# A minibinder for an Asp23/Gls24 family protein

The surface this binder covers brings together helix, strands and loops, mixing aromatic, aliphatic and charged side chains. It belongs to an Asp23/Gls24 family envelope stress response protein from Coriobacteriales, and the binder is a helical protein of 85 residues. All structures and binding effects here are computed, not measured.

Target sequence: MADDIQIDGFSISNNVLASIVTVAAEKVDGVAYVNGHNVATSLITMFTARPTVTDDTVTCEVMDGKLDITLPVAVFFGFTFPEVAEDIREAVCEAIETQVGVGVNAVNIRIDDLIFPKE

Starting binder: SKKYTLDEKIEKNLEGAVEADKNGDEEKEELSLLQFRDNYAYIIKYKKGNEKKAKKILLKEYKKSSKRLKKRLVRAMIEAIQLAQ

This is the structural model for those sequences.
Amino acid sequence: MADDIQIDGFSISNNVLASIVTVAAEKVDGVAYVNGHNVATSLITMFTARPTVTDDTVTCEVMDGKLDITLPVAVFFGFTFPEVAEDIREAVCEAIETQVGVGVNAVNIRIDDLIFPKE
Amino acid sequence: SKKYTLDEKIEKNLEGAVEADKNGDEEKEELSLLQFRDNYAYIIKYKKGNEKKAKKILLKEYKKSSKRLKKRLVRAMIEAIQLAQ
Repeated sequence: MADDIQIDGFSISNNVLASIVTVAAEKVDGVAYVNGHNVATSLITMFTARPTVTDDTVTCEVMDGKLDITLPVAVFFGFTFPEVAEDIREAVCEAIETQVGVGVNAVNIRIDDLIFPKE
Repeated sequence: SKKYTLDEKIEKNLEGAVEADKNGDEEKEELSLLQFRDNYAYIIKYKKGNEKKAKKILLKEYKKSSKRLKKRLVRAMIEAIQLAQ
């Protein structure tokens, strides 16, 4: 079962791309987590034979030799959301360009949750 | 003056939602939340300098809110962020 993406005549694992993106995004101040992608989630996905494209996880698509990336993220309430989104885009673009060697066409940040301060 | 600042509008929207929830006035609660969402989206998109104070007001009213209204406030904020993107 190959989950590979074809880029410039070679393939790369979708799980590898998602991991690179997730690690980069989660280093950004204000990001609580990237939804649907962590070590425990990866093990669960490996053991299920469901052919799904979920809106709750990182997706990478190839368009014209570049990547379109969609990130569902939870952010902390106390951060400025436009700045967090821009910081994520910058971190993800740099990580993909340096570690994979391909351009990024778009990084679509979908904020799915806000982590409010506990009382 | 007769006009409210953006921060005052946010406060009125949120106080209205809290009061409507306490009174069981679903129509007023929904209107207050929609107005909050639209005003907050405007702040994020066009008046970023107001965002810090608006969040402080939101947190104050969030703490007063019932568990049910808290969930609706979070959703309204998420919708506002998405509208501003």

Each trial makes replacements in the binder and is compared with the working design, the best one so far.

## Trial 1: Q to K at position 35, I to V at position 78

Computed binding goes up, and this becomes the working design. The starting binder has no reliably predicted placement, but now V78, in its fourth helix, rests against target D112, D113 and L114. K35, in the second helix, makes no lasting contact. The two effects cannot be separated.

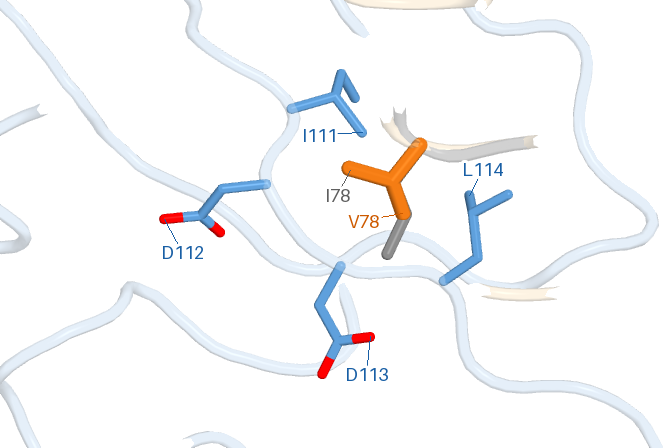
I to V at position 78 beside target I111, D112, D113 and L114, with the old binder overlaid on the new pose (old side chain gray, new orange, target blue). Throughout, dashed lines are the polar contacts of just the one model drawn; some don't hold up in repeat predictions, and the text doesn't count them.

## Trial 2: K to Q at position 55, V to T at position 74

The pair raises computed binding and is kept. In the third helix, K55 hydrogen-bonds to the backbone of target F77 and F79. Q55 retains the F79 bond and lies against F77 and G78, where a neutral amide may fit well. T74, like valine, touches target F116. Binder E51 also reaches target T80, and binder K52 bonds to the target's G78 backbone.

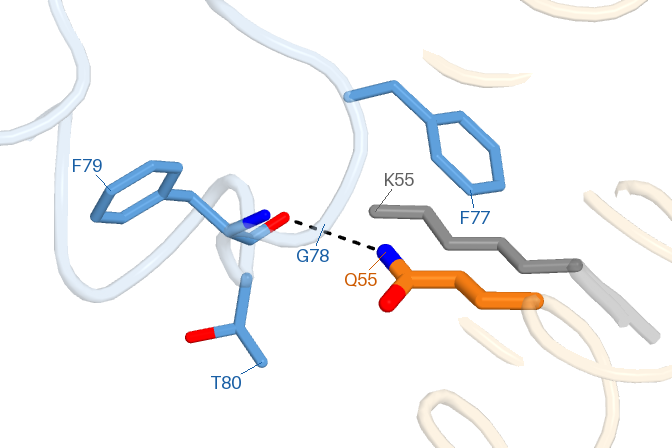
K to Q at position 55, with target F77, G78, F79 and T80.

## Trial 3: T to F at position 74, V to H at position 78

Computed binding goes down sharply, so both are dropped. T74 sits against target F116 and V78 against target D112 to L114, but the variant has no dependable placement. Rings at these fourth-helix positions may crowd the interface, though either replacement could be responsible.

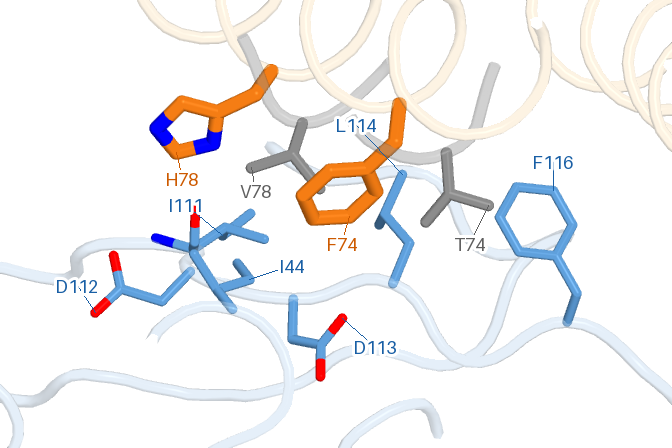
V to H at position 78 and T to F at position 74, near target I111 to L114 and F116.

## Trial 4: L to I at position 59

With this replacement, computed binding goes down, and leucine stays. L59 contacts target F77 and P117, and I59 adds F116, so the contacts do not explain the loss. Isoleucine branches close to the backbone, which may suit the third helix less well.

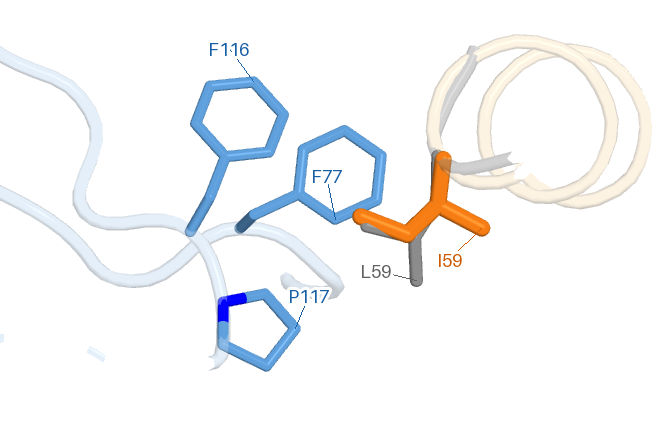
L to I at position 59 near target F77, F116 and P117, with the old binder overlaid on the new pose.

## Trial 5: K to M at position 48, Y to T at position 62

The result is a large drop in computed binding, and neither is kept. K48 only grazes target P82, whereas Y62 leans on target F116. The variant cannot be placed reliably. Losing the aromatic pairing seems the likelier cause, since threonine is much shorter.

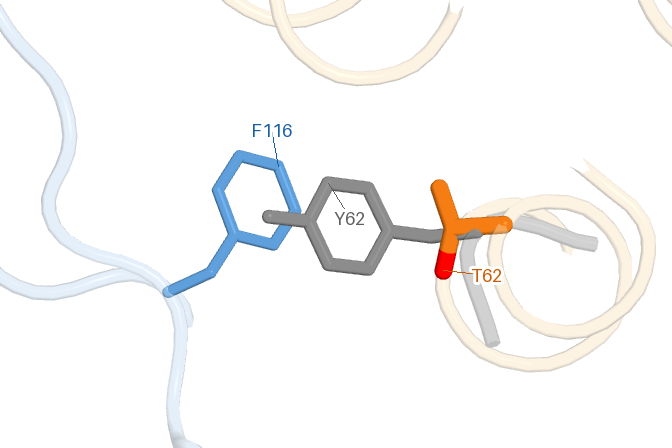
Y to T at position 62, with target F116.

## Trial 6: Q to H at position 55, R to Q at position 75

Computed binding goes down, leaving the working design unchanged. H55 still touches target F77 and G78 but lacks glutamine's bond to F79, and binder K52 loses its bond to G78. Where R75 only brushes target D112, Q75 bonds to the target's T41 backbone and contacts T41, S42, L43 and M46. This new patch apparently does not offset the lost bonds.

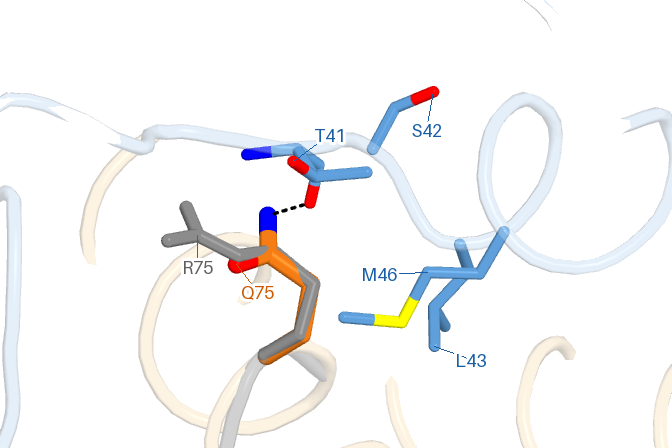
R to Q at position 75 near target T41, S42, L43 and M46, with the old binder overlaid on the new pose.

## Trial 7: Q to G at position 55, Y to I at position 62

Here computed binding goes down a long way, and the pair is discarded. No trustworthy pose remains. Glycine has no side chain to bond to target F79 and can destabilize a helix, while isoleucine offers target F116 no ring. Either could account for the fall.

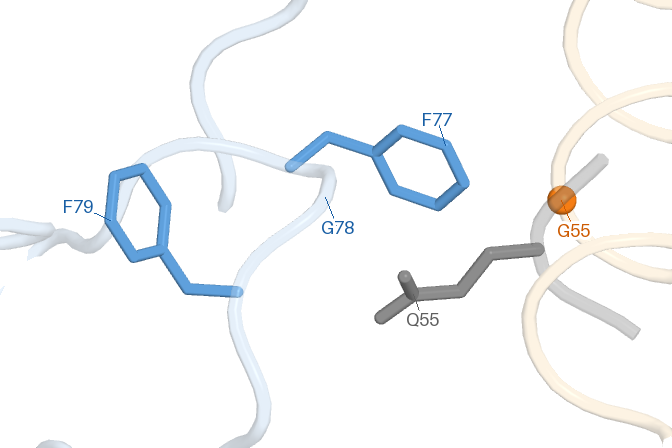
Q to G at position 55, with target F77, G78 and F79.

## Trial 8: L to H at position 58

This single replacement sends computed binding steeply down and is not kept. L58, in the third helix, touches target F77 and F116, while with H58 the binder's placement is uncertain. A rigid, polar ring may fit poorly beside those phenylalanines.

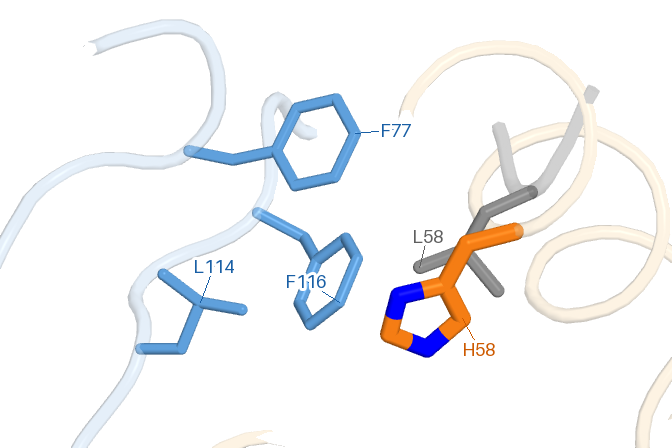
L to H at position 58, with target F77, L114 and F116.

## Trial 9: Q to K at position 55, L to K at position 59

Computed binding goes far down, and the working design stands. Q55's hold on the target's F77 to F79 loop and L59's contacts with target F77 and P117 give way to an uncertain pose. Lysine at 55 was compatible with a pose earlier, so suspicion falls on K59, a charge facing nonpolar rings.

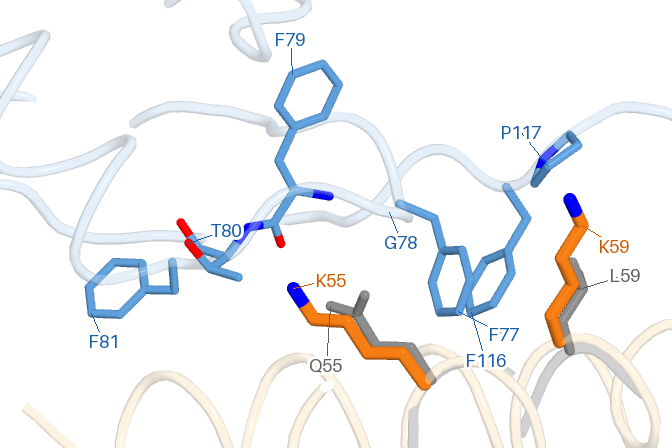
L to K at position 59 and Q to K at position 55, overlaid on the earlier pose near target F77 to F81, F116 and P117.

## Trial 10: E to M at position 51, Q to D at position 85

Together these bring computed binding down, so neither carries forward. Position 51 trades target T80 for F81. At the binder's tip, Q85 touches target F81 and bonds to the I109 backbone, but D85 holds no steady contact, perhaps because it is shorter and charged. Binder M77 gains target F116, while L58 loses it and K52 loses its bond to target G78.

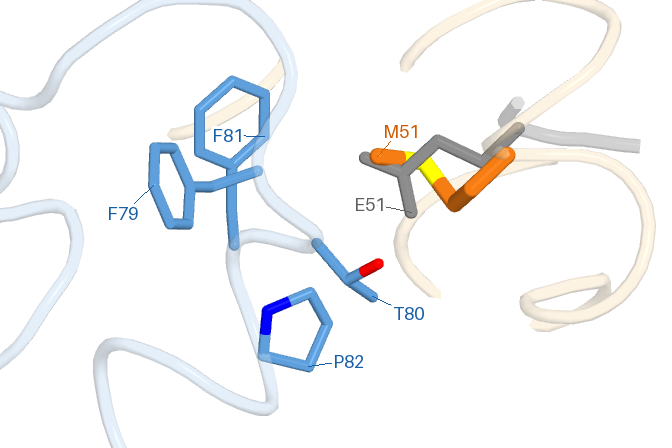
E to M at position 51, with target F79, T80, F81 and P82.

## Trial 11: Q to N at position 82

Computed binding goes up, and N82 joins the working design. Both amides bond to the backbone of target I111, in a strand, but asparagine also nestles against that residue. Its shorter reach may reseat the binder: I44 and K48 now touch target P82 and E51 bonds to the target's F81 backbone, although V78 and I81 lose target L114.

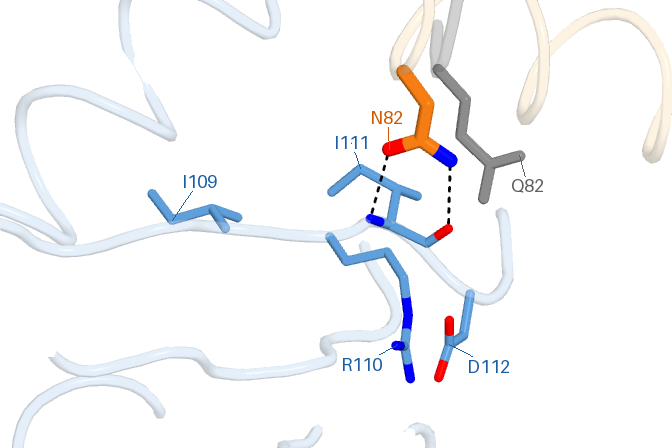
Q to N at position 82, with target I109, R110, I111 and D112.

## Trial 12: I to L at position 81, Q to I at position 85

Computed binding stays about level, and the pair is not adopted. L81 touches target F81 and I111, just as isoleucine does. Position 85 exchanges its F81 contact and I109 backbone bond for nonpolar contacts with target A85, I109 and I111. Binder K52 leaves target T80. Gains and losses may cancel.

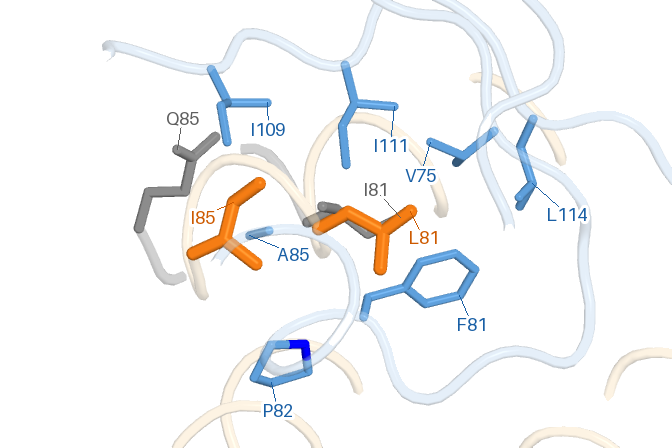
Q to I at position 85 and I to L at position 81, near target F81, A85, I109 and I111.

## Trial 13: Q to Y at position 55, M to F at position 77

A steep fall in computed binding follows, and both are set aside. Q55 bonds to the target's F79 backbone and binder M77 lies against target F77 and L114, but the variant has no reliable pose. One or both rings may be too bulky for sites that accept flexible chains.

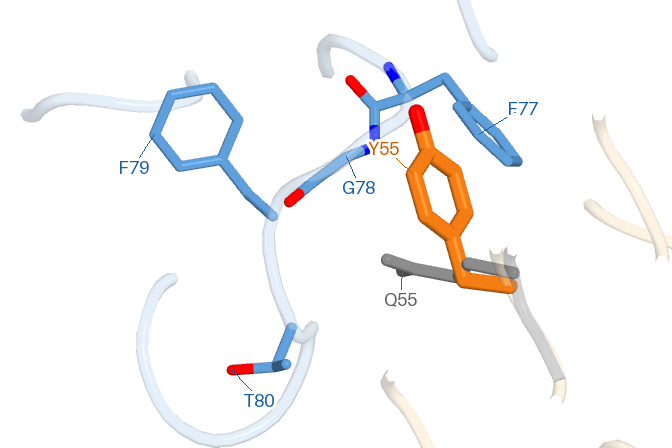
Q to Y at position 55, overlaid on the earlier pose near target F77, G78, F79 and T80.

## Trial 14: L to F at position 59, V to I at position 78

With this pair, computed binding goes up, and both are kept. F59 adds target F116 to leucine's F77 and P117, and so does binder M77 to its own contacts. I59 reached the same three residues and fared worse, so ring shape may matter. Position 78 returns to its starting isoleucine, keeping target I111 and D113 and swapping D112 for L114. Neither replacement can be credited alone.

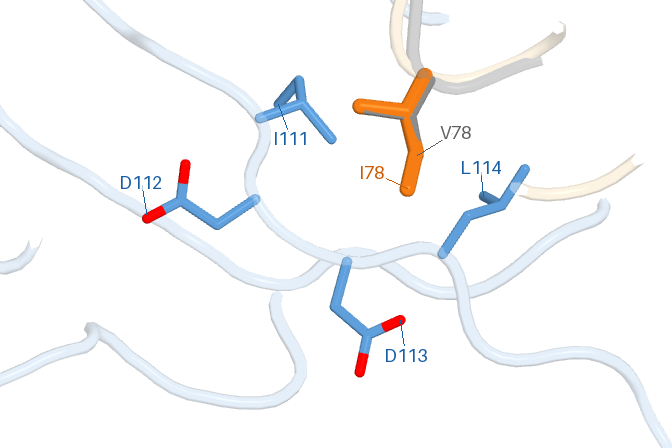
V to I at position 78, with target I111, D112, D113 and L114.

## Trial 15: L to E at position 58, Q to I at position 85

Computed binding goes up, giving a new working design. E58 keeps target F77 but releases F116, so this position need not be hydrophobic. I85 gives up glutamine's I109 bond but contacts target F81, A85, I109 and I111, and its backbone bonds to R89. That largely nonpolar patch plausibly suits isoleucine, although I85 brought no net gain in trial 12, in a different setting. Binder I81 shifts from target I111 to L114, and K48 and K52 lose target P82 and T80.

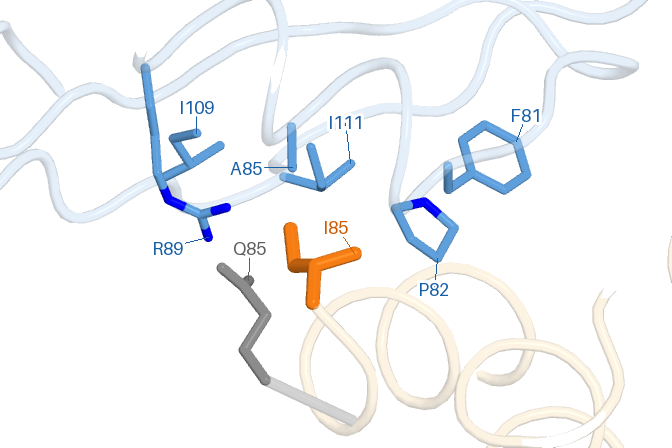
Q to I at position 85, with target F81, P82, A85, R89, I109 and I111.

## Trial 16: Y to T at position 62, I to V at position 81

These replacements take computed binding down sharply and are dropped. Unlike tyrosine, T62 makes no lasting contact, and binder F59 also loses target F116. V81 keeps target F81 but not L114. The smaller side chains probably leave this hydrophobic surface underfilled.

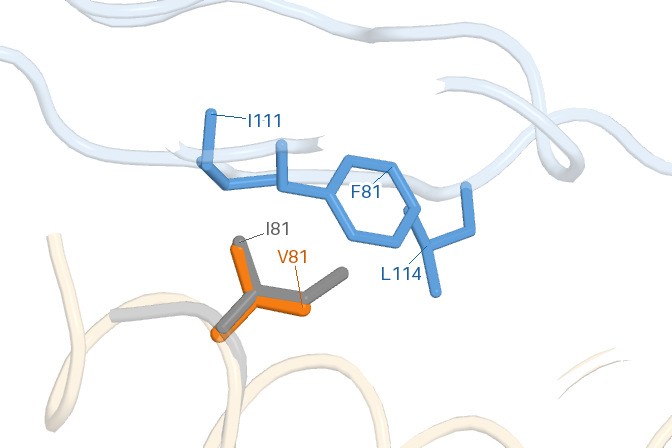
I to V at position 81, with target F81, I111 and L114.

## The final design

The best design comes from trial 15. Its computed binding is far above the start's, and its interface is confidently predicted.

Final binder: SKKYTLDEKIEKNLEGAVEADKNGDEEKEELSLLKFRDNYAYIIKYKKGNEKKAQKIEFKEYKKSSKRLKKRLTRAMIEAINLAI

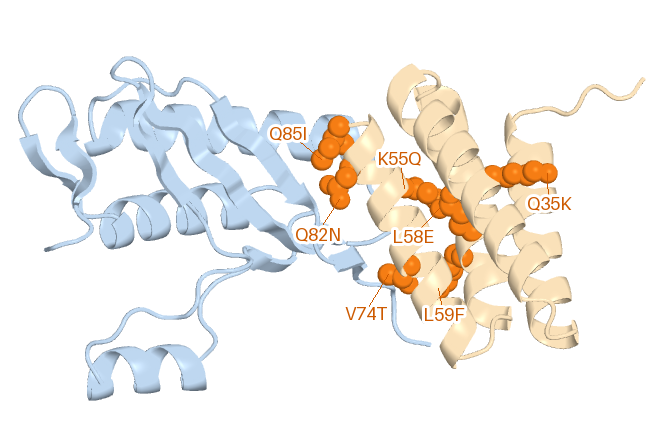
The final complex, with the target pale blue, the binder pale orange and side chains that differ from the start as orange spheres.

## What this target wants

The predictions favor aromatic and nonpolar cover for the target's loops: binder F59 and Y62 on F116, with F59 also meeting F77 and P117, supported by T74 and M77. Isoleucines at binder positions 78, 81 and 85 cover target F81, A85, I109, I111 and L114, and binder I44 touches target P82.

They also favor polar side chains that reach the target's backbone: binder Q55 to F79, E51 to F81, and the short amide of N82 to I111.

The clearest things to avoid are histidine at 58 and isoleucine at 59, each unfavorable on its own. Paired replacements also argue, less directly, against removing Y62, placing lysine at 59 or aspartate at 85, and putting rings at 55, 74, 77 or 78. Extra contacts alone do not guarantee better predicted binding.